# A helical minibinder against RsfS

The starting design is a 79-residue minibinder that lays two helices against the bacterial ribosomal silencing factor RsfS.

Target sequence: MEEIKKVVELLDEKKGEDIKIIDVEGISPITDYMIIASAETQKHARTMAENVKVKMKKDLGVNCEHLDGYDNGEWIIMDYFDFLVHIFLKNTREFYDIENLYRDSKEVAIND

Starting design: EEEEGLTEEEIEEEIRRRRALARALFSRMMSRAGEKLDEAIRAGREEEARRIRELIAIALARFRFLLAHIPRRVRRRAQ

A model of the two together, with the target as the first chain:
Amino acid sequence: MEEIKKVVELLDEKKGEDIKIIDVEGISPITDYMIIASAETQKHARTMAENVKVKMKKDLGVNCEHLDGYDNGEWIIMDYFDFLVHIFLKNTREFYDIENLYRDSKEVAIND
Amino acid sequence: EEEEGLTEEEIEEEIRRRRALARALFSRMMSRAGEKLDEAIRAGREEEARRIRELIAIALARFRFLLAHIPRRVRRRAQ
Repeated sequence: MEEIKKVVELLDEKKGEDIKIIDVEGISPITDYMIIASAETQKHARTMAENVKVKMKKDLGVNCEHLDGYDNGEWIIMDYFDFLVHIFLKNTREFYDIENLYRDSKEVAIND
Repeated sequence: EEEEGLTEEEIEEEIRRRRALARALFSRMMSRAGEKLDEAIRAGREEEARRIRELIAIALARFRFLLAHIPRRVRRRAQ
């Protein structure tokens, strides 16, 4: 999907790490896809979130519907309705292990 | 407007189903966090325990945020 690929590019542009797309359609009650990325610091996570929000609107005309956790910066969720963007501090991502909650999900290749 | 696809009863049932699934997923994540908290407490690792409690509080906030959007998401898809 064009929007998901654009988000991945924007996360990578700000040096997001371990960027994954997880297809949770039919598994998650909340969304169809999750894009997950790691940041080194809370400031880094906020920078990644802002780049996604600003450039998704600028380049594709797509607004982030809701955003939570920005001020804290340890786990930021950006709600794009059909997909969620999760930006975690690396150690926080490892602690929650959110990928494990979706054991039946499959990782979508970035080029796919 | 009257729904051509889903009735109000069907929409409400789908919301309840999705909330139940979301709570089940969150409960699994929090159970694992609770086990790590218990281990840290038993080992006397007080800084780790304090950090785990902070992480649990953060997850609670994110879960409330996600749950709040389920009804709107279900209704939008029904249109």

The binder's first helix runs past target P29, Y102, L101 and F95. Its second reaches from target F95 and Y96 across a strand surface bearing W75, I77 and D68, ending near the acidic D32 and D82.

All structures and effects on binding here are computed, and none has been tested experimentally. Each variant mutates the template, the best binder so far, and is compared with it.

## L21Q and R62S

What happens with a polar residue in each helix? L21Q with R62S is predicted to destabilize the complex greatly. Binder Q21 still touches target P29. Binder R62, however, lay across target D68, W75 and I77 and formed a salt bridge with D68, while serine reaches only W75.

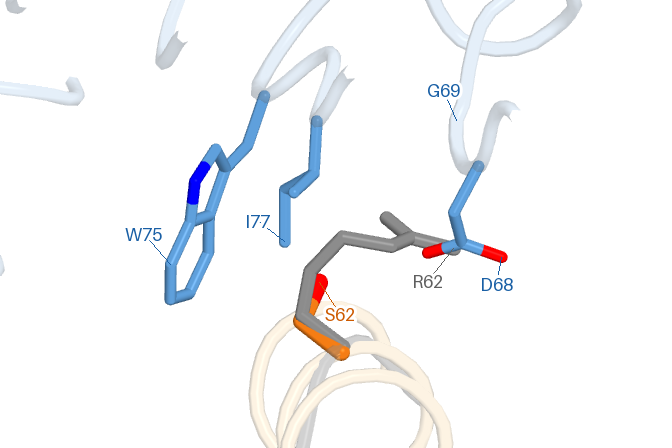
R62S beside target D68, W75 and I77, with the old side chain gray, the new one orange and target residues blue. Only one of the repeated predictions is pictured each time, with dashes for its possible hydrogen bonds; only those that persist from model to model count as bonds in the text.

## F65L and I70T

How do smaller side chains fare in the second helix? F65L with I70T is computed to be strongly unfavorable. Leucine keeps target H66, D68 and I77 but misses L67, and threonine gives up isoleucine's contact with target I30. The pose shifts, suggesting that this nonpolar bulk helps seat the helix.

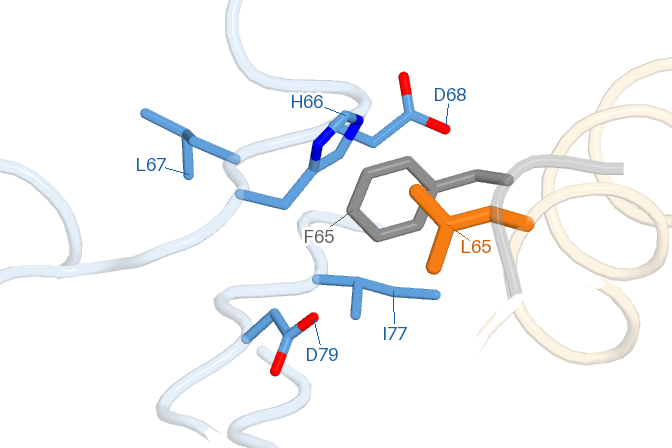
F65L beside target H66, L67, D68 and I77.

## A22S and R62L

And if serine enters the first helix and leucine the second? A22S with R62L underperforms badly in silico. Binder A22 only grazed target P29 and I30, and serine has no stable contact. Leucine covers target D68, W75 and I77 as arginine did, but without the salt bridge, so packing alone may be insufficient. The first helix also loses contacts with target P29.

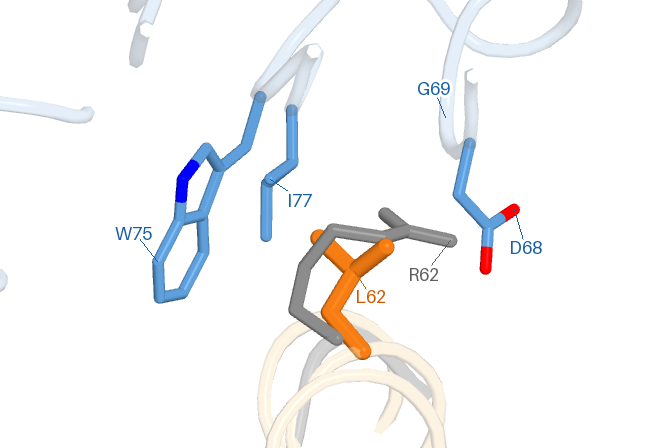
R62L beside target D68, W75 and I77.

## R32E and R62A

What follows when two arginines are replaced? R32E with R62A is predicted to be heavily destabilizing. In the first helix, glutamate loses the salt bridge to target D97 and the hydrogen bond to the Y96 backbone. Alanine retains only target W75. Both changes remove positive charge facing an acidic surface.

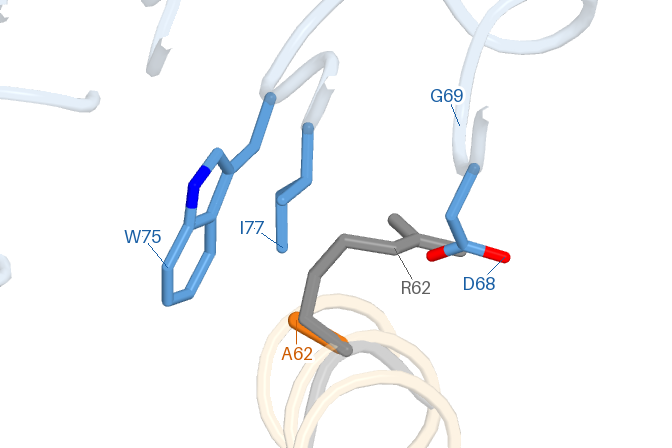
R62A beside target D68, W75 and I77.

## R18G and R73K

What about arginines at opposite ends of the interface? R18G with R73K performs about like the template in silico. Glycine loses the hydrogen bond to the target P29 backbone, apparently at little cost. Lysine preserves backbone hydrogen bonds to target I30 and F81 and switches its salt bridge from D32 to D79. The template stays.

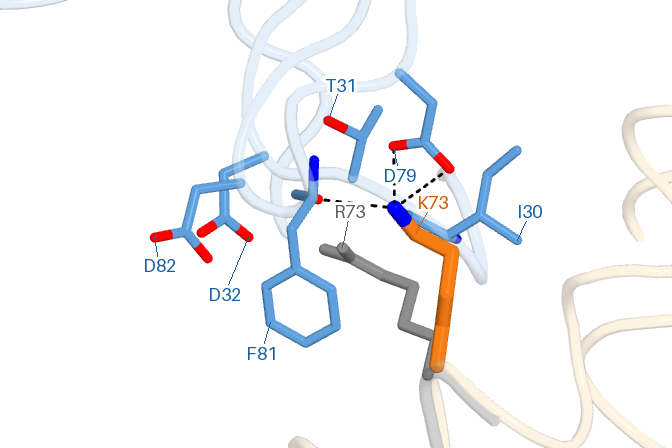
R73K among target I30, D32, D79 and F81.

## H69V and R77I

How do branched nonpolar residues fare late in the second helix? H69V with R77I is predicted to stabilize the complex, and this variant becomes the template. Histidine rested on target H66, whereas valine meets I30 and D79, perhaps extending the nonpolar seam. Isoleucine leaves the interface, giving up salt bridges to target D32 and D82. Neither mutation can be credited alone.

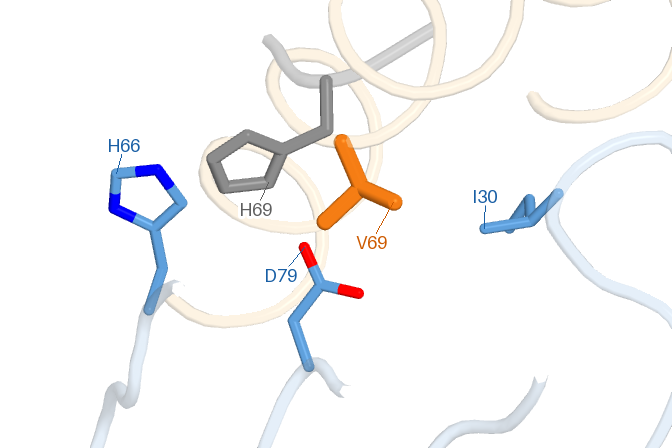
H69V among target I30, H66 and D79.

## R62D and L66K

What do an acid and a base do midway along the second helix? R62D with L66K is computed to be highly unfavorable. No reliable pose emerges, so the new contacts are unknown. Plausibly, aspartate repels target D68, arginine's former partner, while lysine brings charge where leucine covered target I30 and I77.

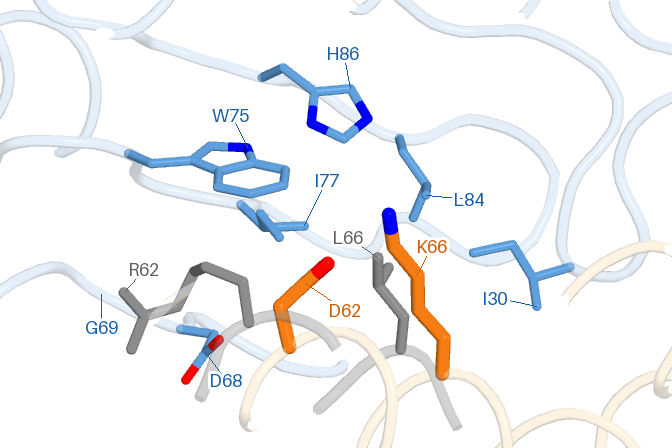
R62D and L66K near target I30, D68, W75 and I77.

## I52L and A59L

What comes of two more leucines in the second helix? I52L with A59L leaves predicted stability essentially unchanged, and is not kept. Binder position 52 still meets target F95. Binder L59 adds target W75 to alanine's contact with Y96, but binder M29 loses W75, so the gain may be merely an exchange.

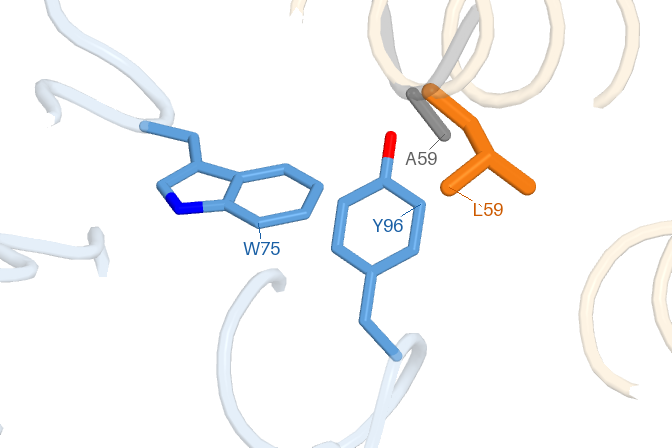
A59L beside target W75 and Y96.

## R28M and A61N

And a change at the edge of each helix? R28M with A61N is computed to be roughly neutral, so the template stands. Methionine rests against target L101, which arginine only brushed in this template. Asparagine, like alanine, hardly reaches target D68. Both positions seem peripheral.

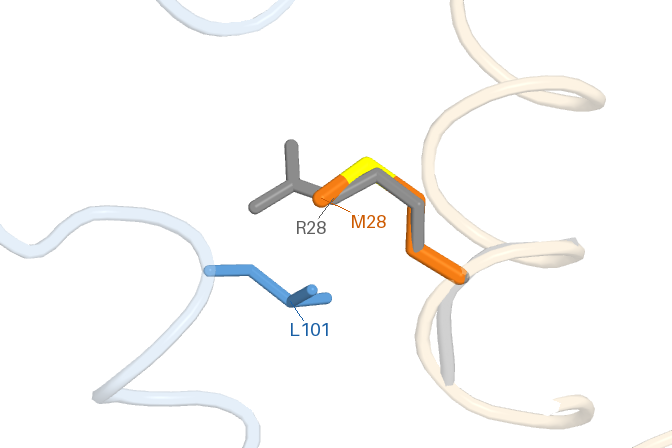
R28M beside target L101.

## R28Q and F65L

How does F65L fare with a different partner? Combined with R28Q, it underperforms in silico. Glutamine settles on target L101, while leucine again misses target L67, and nearby binder V69 loses target I30 and D79. Since position 28 tolerated methionine, the missing aromatic ring is the likelier cause.

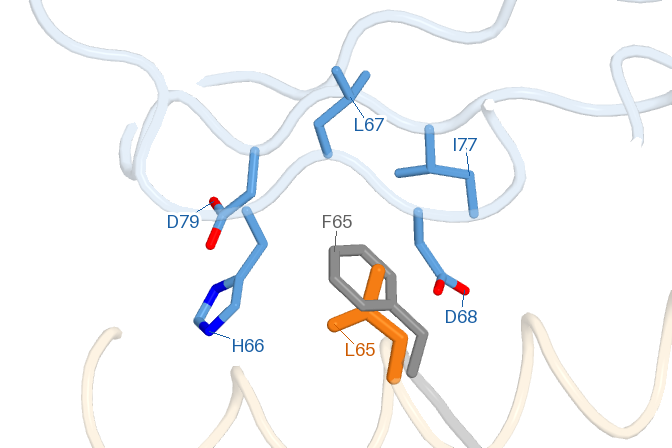
F65L beside target H66, L67, D68 and I77.

## R32K and R62M

What if other long side chains replace two arginines? R32K with R62M is predicted to destabilize the complex severely. Lysine retains the charge but loses the interactions with target Y96 and D97. Methionine covers target D68, W75 and I77 without a salt bridge. Arginine's broad, hydrogen-bonding tip may matter at either position.

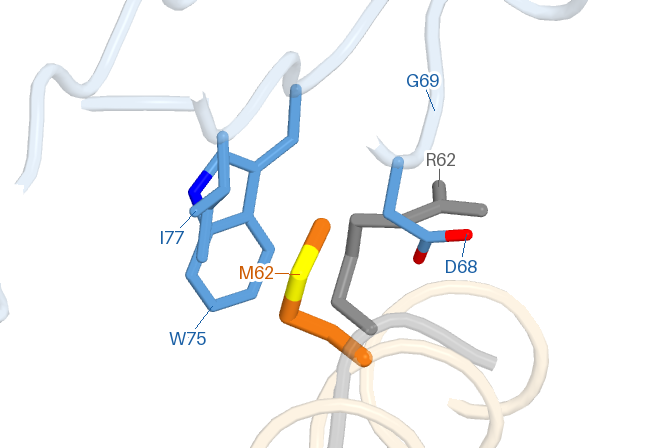
R62M beside target D68, W75 and I77.

## L66F and R73E

What do a ring and a charge reversal bring to the second helix? L66F with R73E falls far short of the template in silico. Phenylalanine keeps target I30 and I77 and adds L84. Glutamate abandons salt bridges to target D32 and D82 and sits near the like-charged D79. Repulsion is a reasonable explanation, though the ring may also crowd its neighbors.

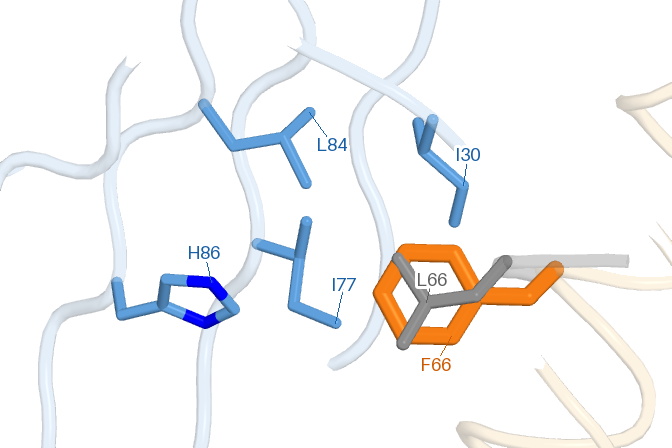
L66F among target I30, I77 and L84.

## R51K and F65E

How does the second helix take a lysine and a glutamate? R51K with F65E is computed to be very unfavorable. Lysine loses arginine's salt bridge to target E74. Glutamate hydrogen-bonds to target H66, but forfeits the ring's packing on L67 and I77 and puts negative charge beside D68.

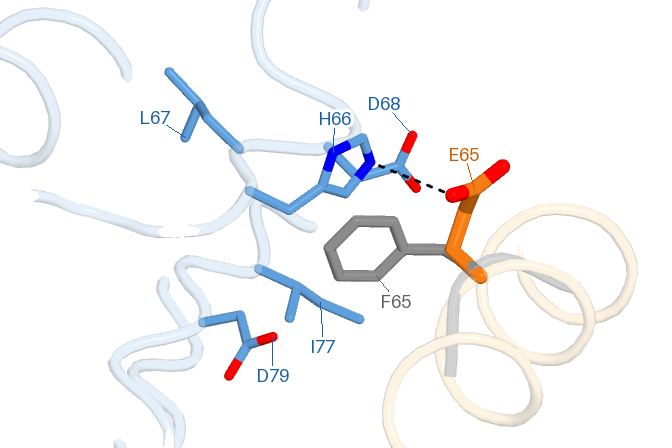
F65E beside target H66, D68 and I77.

## K36P and A59D

What about proline in the first helix and aspartate in the second? A large destabilization is predicted for K36P with A59D. Proline, which tends to disrupt helices, loses lysine's contact with target F95. The binder adopts another pose, with aspartate hydrogen-bonding to target S28 and Y102. Alanine's snug place against target Y96 probably suits a charge poorly.

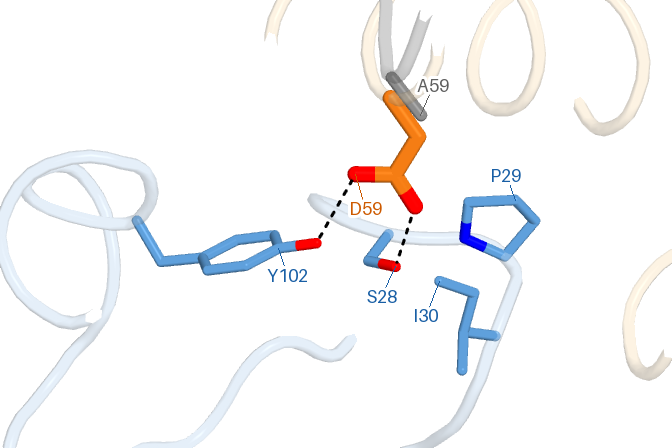
A59D near target S28, P29 and Y102, with the old binder laid onto the new pose.

## R18K and A59L

What happens when A59L accompanies a change in the first helix? R18K with A59L makes no appreciable computed difference, and the template remains. Lysine touches target P29 without arginine's backbone hydrogen bond. Leucine again meets target W75 and Y96 as binder M29 loses W75.

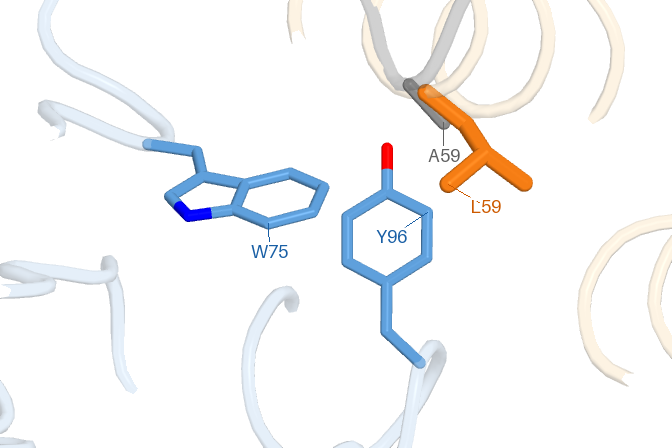
A59L beside target W75 and Y96.

## R18F and R51Y

What if two arginines become aromatic? R18F with R51Y underperforms by a wide margin in silico. Phenylalanine rests on target P29 without a hydrogen bond. Tyrosine only skims target N91 and T92, and the E74 salt bridge disappears. Because position 18 tolerated glycine and lysine, suspicion falls mainly on position 51.

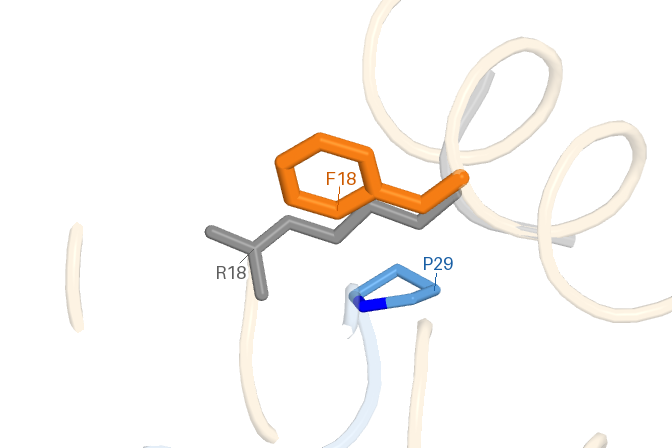
R18F beside target P29.

## L25E and M29I

How do changes one turn apart in the first helix play out? L25E with M29I outperforms the template in silico and replaces it. Glutamate keeps leucine's packing on target Y102, adds a hydrogen bond to it, and reaches L101. Isoleucine retains target L101 and trades W75 and Y96 for I98. Binder F26 and F63 now meet target I30 and W75, respectively, suggesting a closer overall fit.

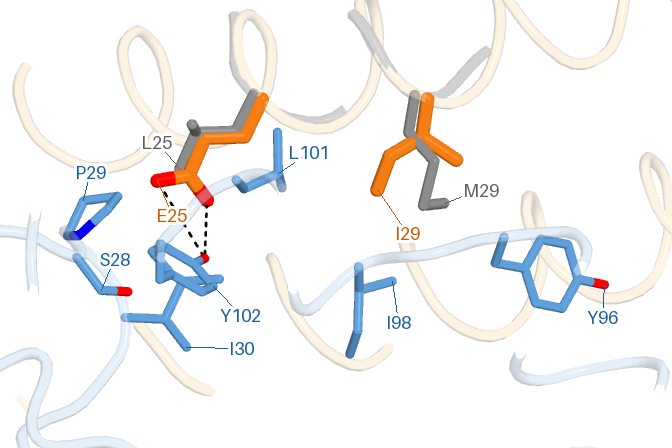
L25E and M29I near target Y96, I98, L101 and Y102.

## E25L and V69H

What if two positions return to their starting residues? E25L with V69H is computed to be unfavorable, so the template is retained. Leucine touches target P29 and L101 but loses Y102 and its hydrogen bond. Histidine keeps valine's contacts with target I30, D79 and L84, adds F81, and hydrogen-bonds to D79 and the I30 backbone. Those gains evidently do not guarantee improvement, though either mutation could be responsible.

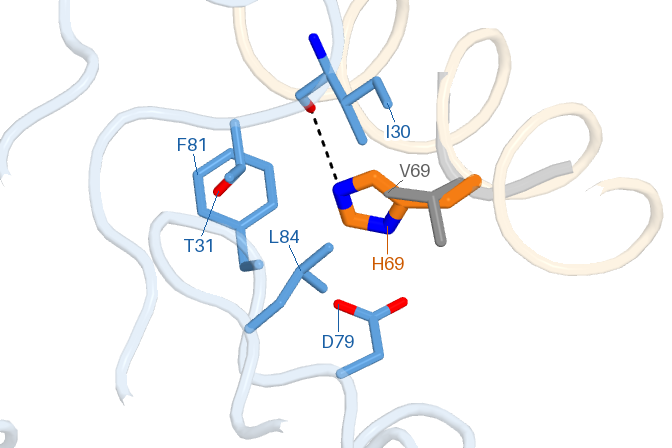
V69H among target I30, D79, F81 and L84.

## What RsfS asks of a binder

The best design carries L25E, M29I, H69V and R77I. It far outperforms the start in silico, with a confidently modeled interface.

Final design: EEEEGLTEEEIEEEIRRRRALARAEFSRIMSRAGEKLDEAIRAGREEEARRIRELIAIALARFRFLLAVIPRRVRRIAQ

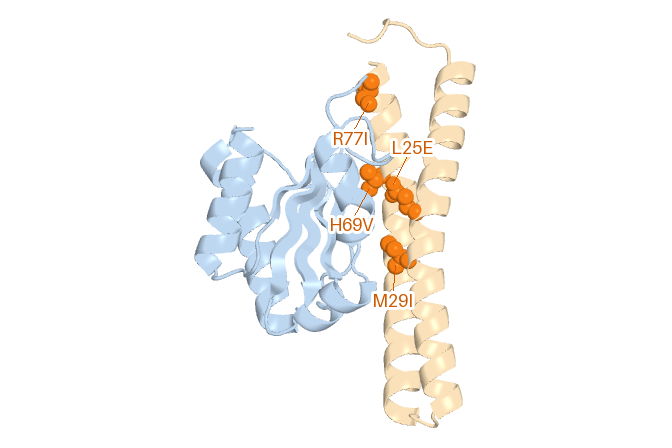
The final complex, with the target pale blue, the binder pale orange and side chains that differ from the start as orange spheres.

Because mutations came in pairs, individual preferences are inferences. The predictions favor arginine at binder position 62, lying over target W75 and I77 while pairing with D68, and phenylalanine at 65 across the neighboring strand surface. They also favor arginine at binder 51 for target E74 and at 32 for the Y96 backbone, with arginine or lysine at 73 facing the target's aspartates.

Between these anchors, the models prefer nonpolar binder residues: L66, V69 and I70 around target I30, alanine or leucine at 59 against Y96, and I29 against I98 and L101. Binder E25 supplies a hydrogen bond to target Y102, while positions 18, 28 and 61 appear more forgiving.

The predictions argue against acids at binder 62, 65 or 73, charge at 59 or 66, proline at 36, and trading the central arginine's salt bridge for packing alone.